User: The target is the DNA mimic protein DMP19 C-terminal domain-containing protein from Methylobacterium.

Target sequence: MPRLIVPFPSDADMADDDSVVENFFDSVHSYLDRHVHDTDRSIAETDCPEIEVCQALFYEAQINNGGHIQFVCNTNDDEETYRAVASGLMRVGARRHLAVLLDFVEWRRGNPALMHGMLRQPDPYQGPHRPFFDRCDDAFFAESEARISRYAADWIRSSVHVAQVPIEEYLDYKAGRRSHTLL

Starting minibinder: MTKEEKLEKLFEEQVELLKKAGITNPEDILEVKGDDGKAKLLLPKRPIEEKYREELKKIWQEVIKLYNS

Computed backbone of the complex, before any changes:
């Protein structure tokens, strides 16, 4: 991964965790879309901090939308995905979310029949696997847990090249008319 | 003992624990890393006995706590 630019149009957007995370996610995926070959090959063979943090953000989005069942189904129980999410969570300091993911990963390794049954049936939200997945979701949403996106925003502000740009340049980035890469 | 030395010791403890649990082939291990390159979690790709799994989880918690300190 070359060094990426994460653009923002104002100090207010830079202070807003959701804006920072959105712009970062867009920057990484704009690069990957322009280089369409990288997702399947580069992720599997490289430690790319930016991709791993994006995977942690993807994990949060999946849990928020459909829980751990949705996350597993949409990633086809892929172990490299779990590794990348775990590394992303570790990098940003989301310790409690990392613990939840690790408990899930260990449980799934010990329960291959339940995992197989879930992935082969028409409705993965039914079956004997449900009680464990419900507990994972409950642990993820525990009141004392901060959002992964907040941890990620702090990491992005301190670890990624962020640049305040005029609004017209910012819109060029968002429209894909401007490259997110530094030379 | 420095933070880096403690992390390296915890890495070696994970290796020895996995060896006791029957995991010796690097292909059976997933490595999770932090930004410093020293804080590492070793995840077995196949099930291990509960006693080793619980002990491994305790080592993971120590690594995570130390990395974030």
């Amino acid at each position: 991964m070359p060094r990426l630019i994460v653009p923002f149009p104002s100090d207010a957007d830079m202070a807003d965790d959701d804006s920072v995370v959105e712009n970062f996610f867009d920057s990484v995926h704009s690069y990957l879309d322009r280089h369409v070959h990288d997702t399947d090959r580069s992720i599997a063979e490289t430690d790319c901090p930016e991709i791993e943090v994006c995977q942690a953000l993807f994990y949060e989005a999946q849990i928020n939308n459909g829980g751990h069942i949705q996350f597993v189904c949409n990633t086809n129980d892929d172990e490299e995905t779990y590794r990348a999410v775990a590394s992303g969570l570790m990098r940003v300091g989301a310790r409690r979310h990392l613990a939840v993911l690790l408990d899930f990963v260990e449980w799934r390794r010990g329960n291959p029949a339940l995992m197989h049954g879930m992935l082969r049936q028409p409705d993965p939200y039914q079956g004997p696997h449900r009680p464990f997945f419900d507990r994972c979701d409950d642990a993820f949403f525990a009141e004392s847990e901060a959002r992964i996106s907040r941890y990620a925003a702090d990491w992005i502000r301190s670890s990624v090249h962020v640049a305040q740009v005029p609004i017209e340049e910012y819109l060029d980035y968002k429209a894909g008319r401007r490259s997110h890469t530094l030379l | 003992m420095t933070k880096e030395e403690k992390l390296e010791k915890l890495f070696e403890e994970q290796v020895e624990l996995l060896k006791k649990a029957g995991i010796t082939n690097p292909e059976d291990i997933l490595e999770v890393k932090g930004d410093d390159g020293k804080a590492k979690l070793l995840l077995p790709k196949r099930p291990i006995e509960e006693k080793y799994r619980e002990e491994l989880k305790k080592i993971w918690q120590e690594v995570i706590k130390l990395y974030n300190s």

Expert: All structures and binding effects here are computed predictions, with no experimental measurement behind them.

User: The first trial changes the binder's Trp60 to Asn and Tyr67 to Phe. Trp60 rests against target Leu102 and Glu106, and Tyr67 against target Met90 and Arg91. Is the pair worth keeping?

Expert: No, predicted binding declines sharply. Asn60 makes no lasting contact, and Phe67 retains only Met90. Losing the large ring over Leu102 is a plausible cause, though the missing tyrosine hydroxyl may matter too. The starting design remains the template that replacements are made on and compared with.

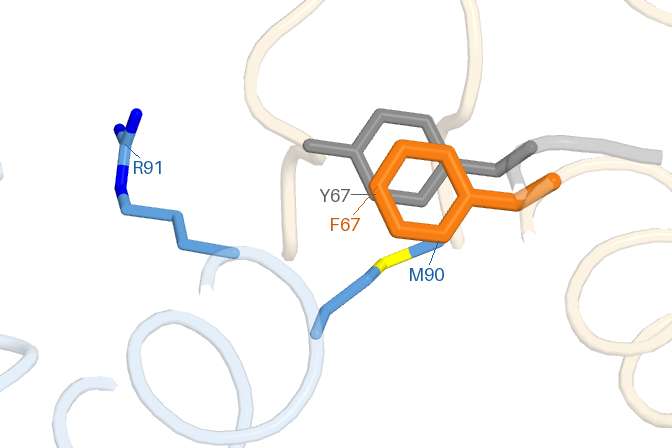
Tyr67 to Phe beside target Met90 and Arg91, with the old side chain gray, the new one orange and target residues blue. These views use one predicted model apiece and draw its polar contacts as dashes; the text counts only contacts that most of the models share.

User: The binder's Pro44 makes a backbone hydrogen bond to target Arg109. Does Pro44 to Arg strengthen, weaken or preserve binding?

Expert: It weakens it greatly, by this estimate, and no reliable bound arrangement emerges. Proline may hold the backbone in shape for that bond, whereas arginine adds flexibility and a positive charge near Arg109.

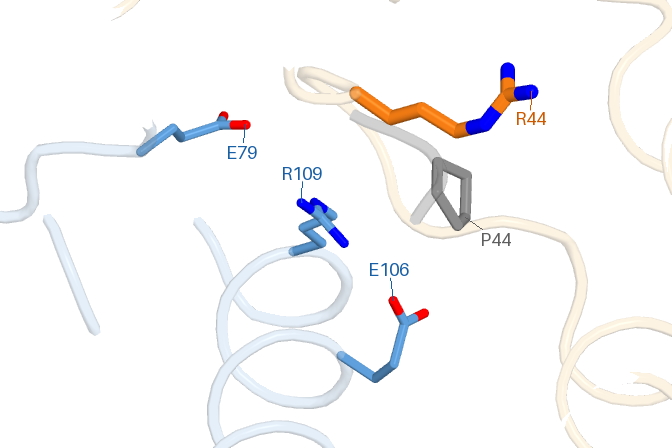
Pro44 to Arg, overlaid on the template's pose, with target Glu79, Glu106 and Arg109.

User: In the binder's second helix, Arg53 lies against target Glu106, while Glu54 has no stable contact. Would Arg53 to Gln with Glu54 to Lys leave binding unaffected?

Expert: No, predicted binding rises substantially, and this becomes the template. Gln53 keeps the Glu106 contact and hydrogen-bonds to target Arg109. The binder's Pro44 now also nestles against Arg109, and its Lys57 gains a salt bridge to Glu106. A neutral, polar side chain probably suits Arg109 better than another positive charge. Lys54 makes no lasting contact, but its contribution cannot be separated out.

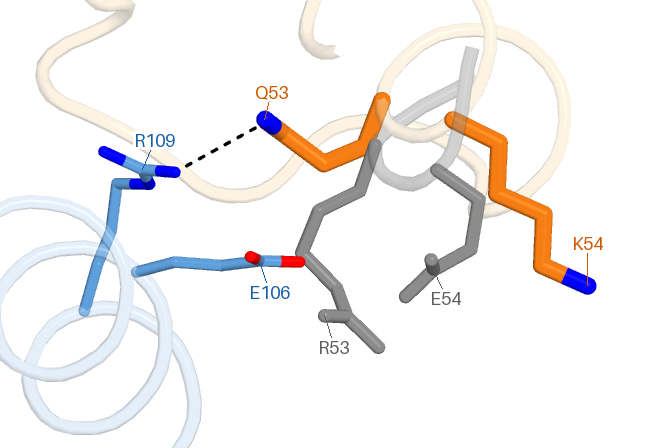
Arg53 to Gln and Glu54 to Lys, with target Glu106 and Arg109.

User: In the binder's loops, Gly34 grazes target Met90 and Arg91, and Arg46 grazes target Arg109. What happens with Gly34 to Ile plus Arg46 to Trp?

Expert: Binding probably deteriorates badly, and the prediction settles on no dependable pose. Isoleucine could strain a turn that needs glycine, or tryptophan could crowd its surroundings.

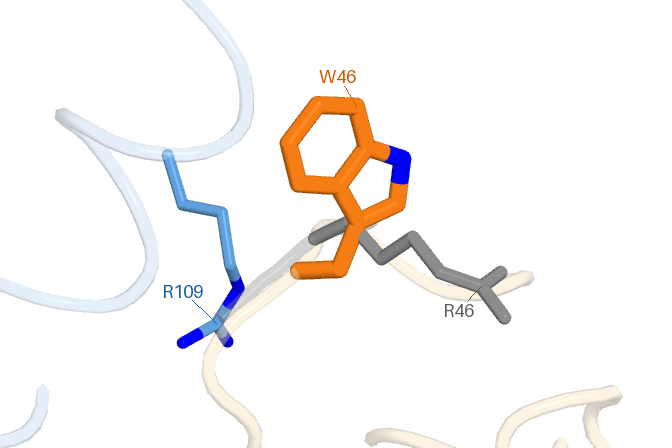
Arg46 to Trp, overlaid on the template's pose, with target Arg109.

User: Gln61, in the binder's second helix, has no regular target contact. Is binding preserved, improved or reduced following Gln61 to Asn?

Expert: Preserved, as modelled. Asn61 also stays clear of the target, so shortening this amide seems to matter little. The template keeps Gln61.

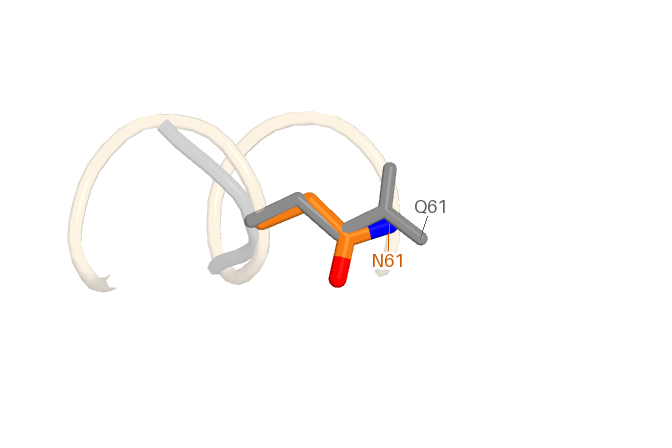
Gln61 to Asn, with no target residue near enough to draw.

User: Glu31, on the binder's first strand, only brushes target Arg83 and Ser87. What's Glu31 to Pro likely to do to binding?

Expert: Likely diminish it greatly. Pro31 brushes the same residues, but contacts shift elsewhere: the binder's Val32 and Tyr67 lose target Arg83 and Arg91, respectively, while its Lys40 and Asn68 gain target Met90 and Gly93. Removing a negative charge near Arg83 may hurt, and proline often distorts strands.

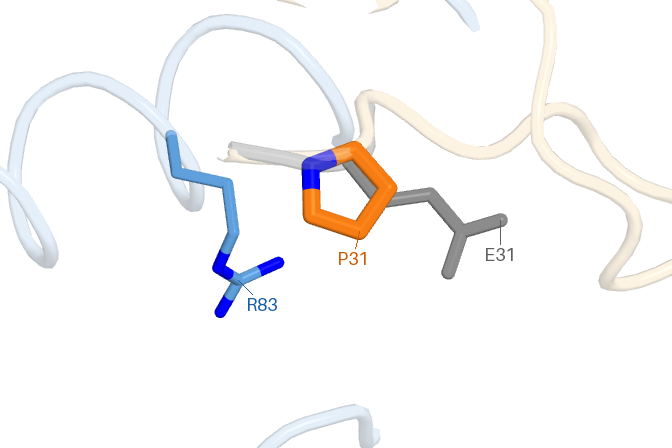
Glu31 to Pro, with target Arg83.

User: The binder's Lys33 forms a salt bridge with target Asp47 and a backbone hydrogen bond to target Ser87. Its Asp35 forms a salt bridge with target Arg91 and a hydrogen bond to target Trp155. Are Lys33 to Arg and Asp35 to Trp worth adopting together?

Expert: No, predicted binding falls steeply. Arg33 keeps the backbone bond but loses Asp47 and approaches the similarly charged target Arg83. Trp35 merely skims Arg91. Both salt bridges and the Trp155 bond disappear, which probably explains the loss.

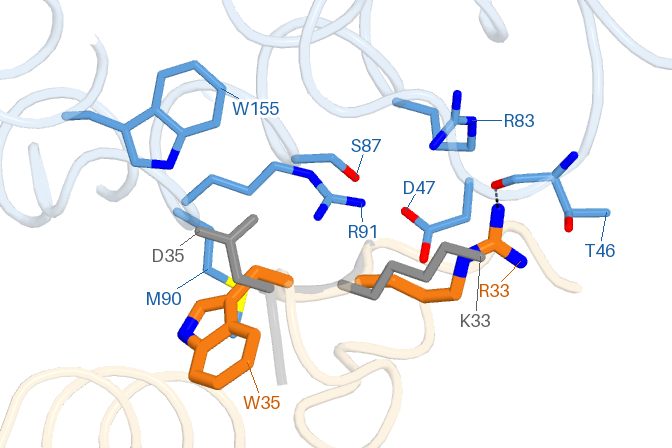
Lys33 to Arg and Asp35 to Trp, with target Thr46, Asp47, Arg83, Ser87, Met90, Arg91 and Trp155.

User: What is your estimate for the binder's Glu31 to Asp with Arg46 to Val? The old residues lightly touch the target, Glu31 at Arg83 and Ser87, and Arg46 at Arg109.

Expert: Binding weakens greatly, by this estimate. Both new residues keep those faint contacts, while the binder's Tyr67 loses target Arg91 and its Asn68 gains target Arg95. Keeping the charge at position 31 is not enough in this pair, but the contacts offer little explanation.

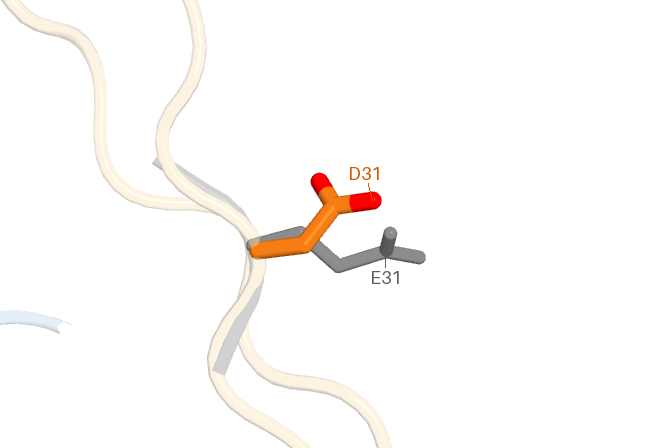
Glu31 to Asp, with no target residue near enough to draw.

User: The binder's Leu30 lies against target Glu79 and Arg83, and its Arg46 skims target Arg109. Would Leu30 to Phe with Arg46 to Tyr leave binding unaffected?

Expert: No, predicted binding drops. Phe30 keeps both neighbors, but Tyr46 has no stable contact. The binder's Val32 loses Arg83, its Pro44 no longer nestles against Arg109, and its Gln53 loses the hydrogen bond there. Either ring might nudge the binder out of position.

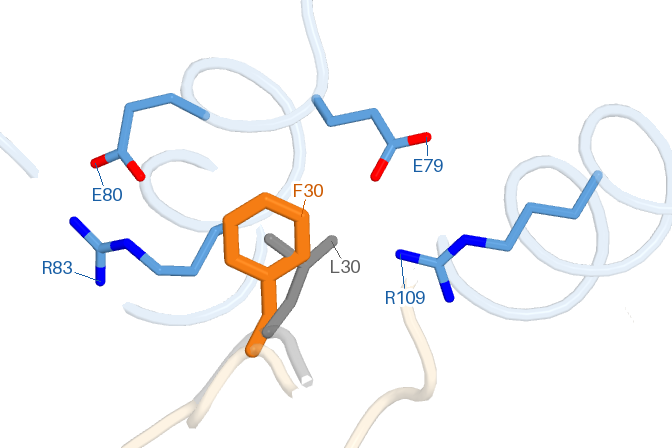
Leu30 to Phe, with target Glu79, Glu80, Arg83 and Arg109.

User: Near the binder's C-terminus, Asn68 just reaches target Gly93 and Arg95. What happens with Asn68 to Arg?

Expert: Binding probably deteriorates. Arg68 finds no lasting contact, perhaps because Arg95 repels it.

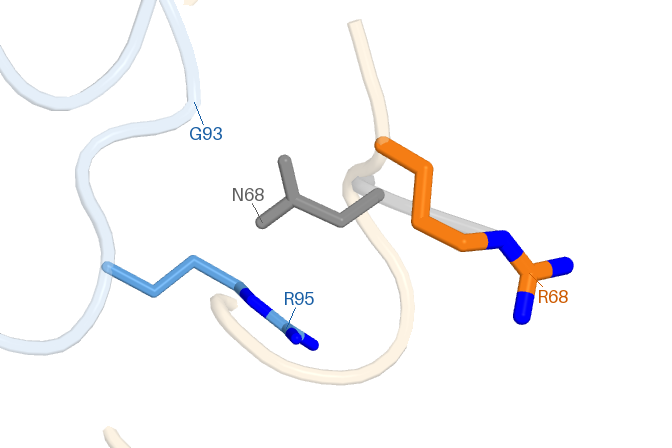
Asn68 to Arg, with target Gly93 and Arg95.

User: The binder's loop residue Lys45 has marginal contact with target Glu79 and Arg109. Is binding preserved, improved or reduced following Lys45 to Met?

Expert: Greatly reduced, in the prediction, with no trustworthy pose. Methionine is similar in length but uncharged, so attraction to Glu79 may matter more than the light contact suggests.

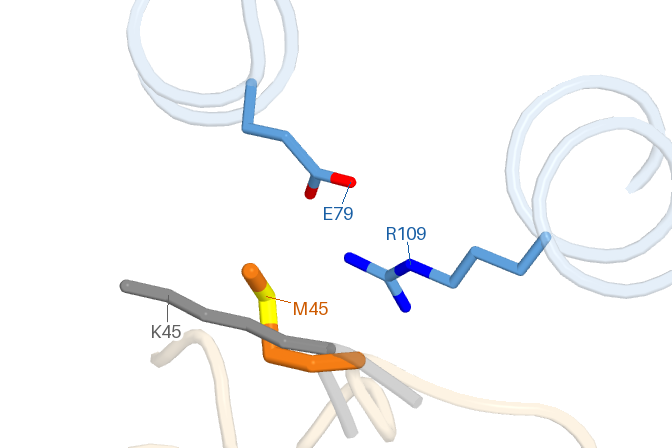
Lys45 to Met, with target Glu79 and Arg109.

User: What's Glu31 to Ala likely to do, given that binder residue's light touch on target Arg83 and Ser87?

Expert: Likely diminish binding severely. Ala31 grazes only Arg83. As with proline, the binder's Val32 and Tyr67 lose target Arg83 and Arg91, and its Lys40 gains target Met90; its Asn68 also gains target Arg95. Glutamate's charge and reach together could account for all the results at this position, although no steady salt bridge confirms that.

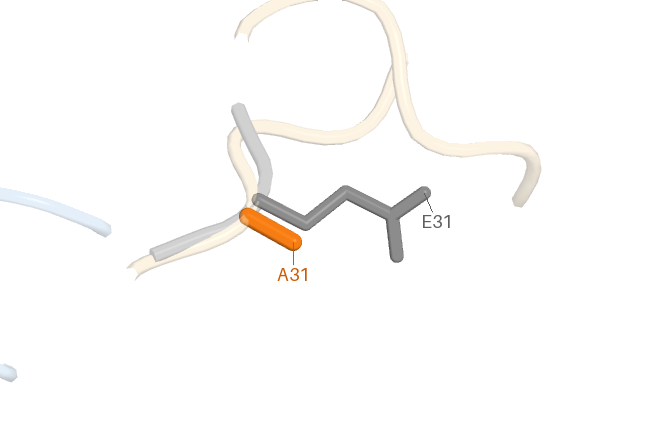
Glu31 to Ala, with no target residue near enough to draw.

User: The binder's Asp35 pairs with target Arg91 and hydrogen-bonds to target Trp155. Is Asp35 to Ala worth keeping?

Expert: No, predicted binding declines sharply. Ala35 loses both bonds and hardly reaches Arg91. The binder's Tyr67 also loses Arg91, and its Gln53 loses the bond to target Arg109, though its Lys57 settles against target Glu106. This lone replacement suggests that the carboxylate, which tryptophan also lacks, is an anchor.

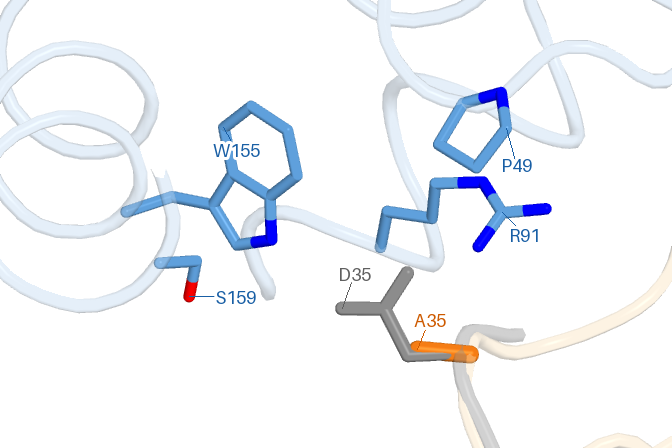
Asp35 to Ala, with target Pro49, Arg91, Trp155 and Ser159.

User: The binder's Lys57 makes salt bridges to target Asp103 and Glu106. Does Lys57 to Arg strengthen, weaken or preserve binding?

Expert: It preserves it, by this estimate. Arg57 lies along Glu106 and keeps that bridge but loses Asp103, while the binder's Glu50 comes near the similarly charged Glu106. Either positive residue appears to suit this acidic patch. Lys57 stays in the template.

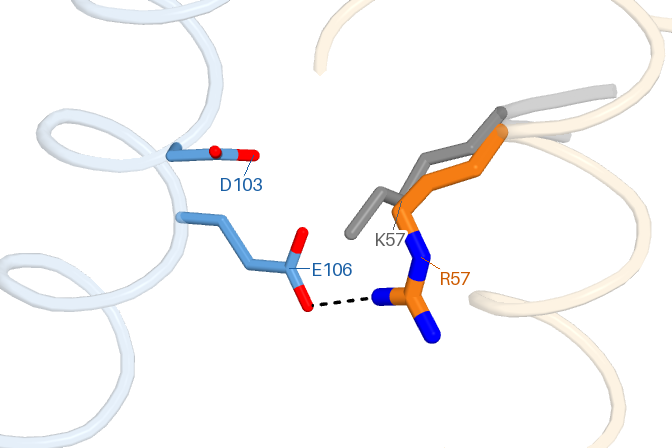
Lys57 to Arg, with target Asp103 and Glu106.

User: Lys65, in the binder's second helix, has no persistent target contact. Would Lys65 to Glu leave binding unaffected?

Expert: No, predicted binding rises, and Glu65 joins Gln53 and Lys54 in the template. It makes no persistent contact either, so contacts do not explain the gain. A better overall charge balance is one possibility.

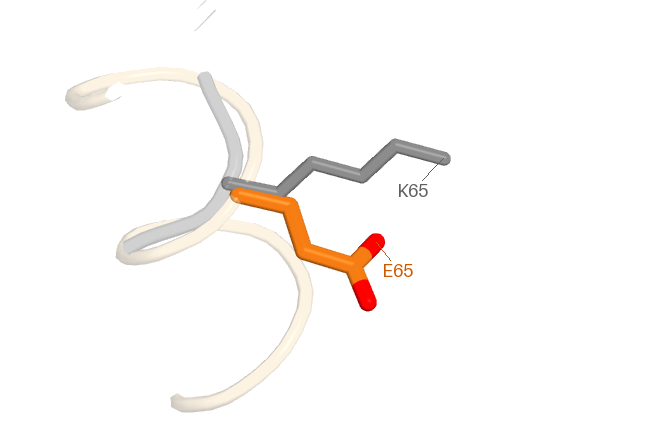
Lys65 to Glu, with no target residue near enough to draw.

User: Leu43, on the binder's second strand, sits against target Leu102. What happens with Leu43 to Pro?

Expert: Binding probably deteriorates drastically, and the binder cannot be placed with confidence. Proline shortens a hydrophobic side chain and removes a backbone hydrogen-bond donor, which may disrupt both the Leu102 contact and the strand.

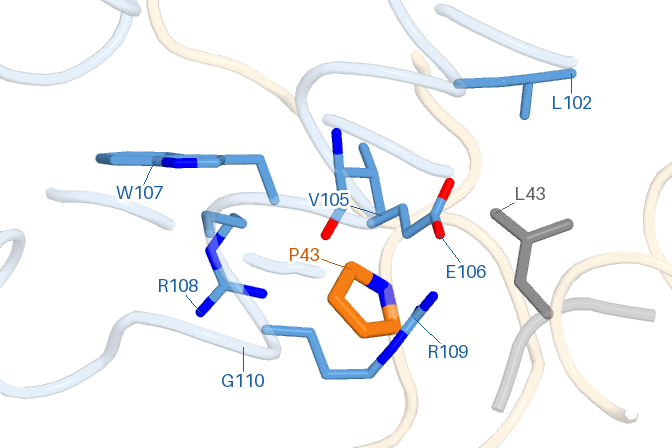
Leu43 to Pro, overlaid on the template's pose, with target Leu102 and Val105 through Gly110.

User: The binder's Lys45 grazes target Glu79 and Arg109, while its Gln53 touches target Glu106 and hydrogen-bonds to Arg109. How does binding fare following Lys45 to His with Gln53 to Trp?

Expert: It is predicted to be greatly reduced, with no convincing pose. Histidine, like methionine, lacks lysine's dependable charge, and tryptophan cannot reproduce glutamine's bond to Arg109. Either could be responsible.

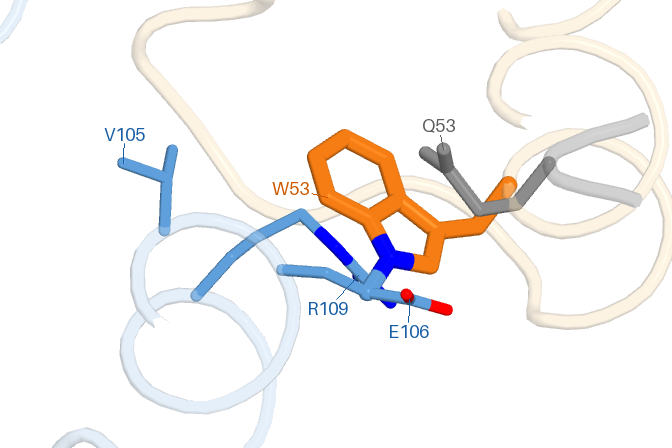
Gln53 to Trp, with target Val105, Glu106 and Arg109.

User: The binder's Lys33 pairs with target Asp47, and its backbone bonds to target Ser87. What's Lys33 to Phe likely to do?

Expert: Likely diminish binding greatly. Phe33 keeps the backbone bond but loses Asp47, as arginine does, suggesting that lysine's well-placed charge is what counts.

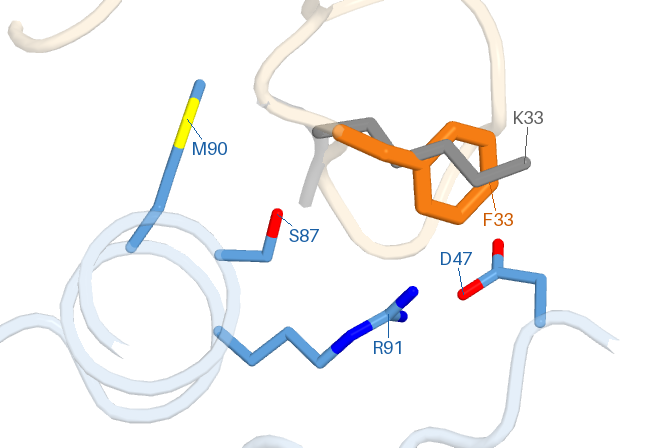
Lys33 to Phe, with target Asp47, Ser87, Met90 and Arg91.

User: Which design is best overall, and what does this target want from a binder?

Expert: The best carries Arg53 to Gln, Glu54 to Lys and Lys65 to Glu. It has a confidently modelled interface and is predicted to bind far better than the starting design.

Final sequence: MTKEEKLEKLFEEQVELLKKAGITNPEDILEVKGDDGKAKLLLPKRPIEEKYQKELKKIWQEVIELYNS

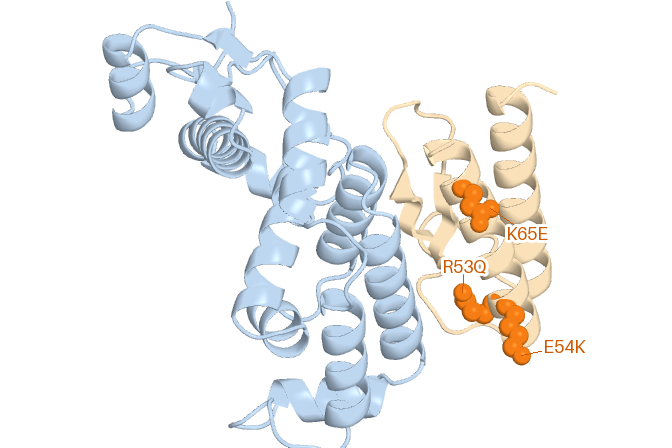
The final complex, with the target pale blue, the binder pale orange and side chains that differ from the start as orange spheres.

The predictions favor a hydrophobic center: binder Val32, Leu41 and Tyr67 around target Met90, Leu43 and Trp60 over target Leu102, and Ile64 against target Leu98. Several of these rest on modelled contacts alone.

Around that center, they favor matched polar partners: binder Lys33 for target Asp47, Asp35 for target Arg91 and Trp155, and lysine or arginine at 57 for target Glu106. Target Arg109 appears best served by binder Pro44 and a neutral Gln53, the latter introduced alongside Lys54. Binder Glu31, Lys45 and Glu65 are also favored despite little or no contact.

The predictions argue against proline at binder strand positions 31 and 43, new positive charges facing target Arg95 or Arg109, and trading the charged anchors for hydrophobic side chains. Bulky residues in the binder's loops also fare poorly, though only ever in combination with other replacements.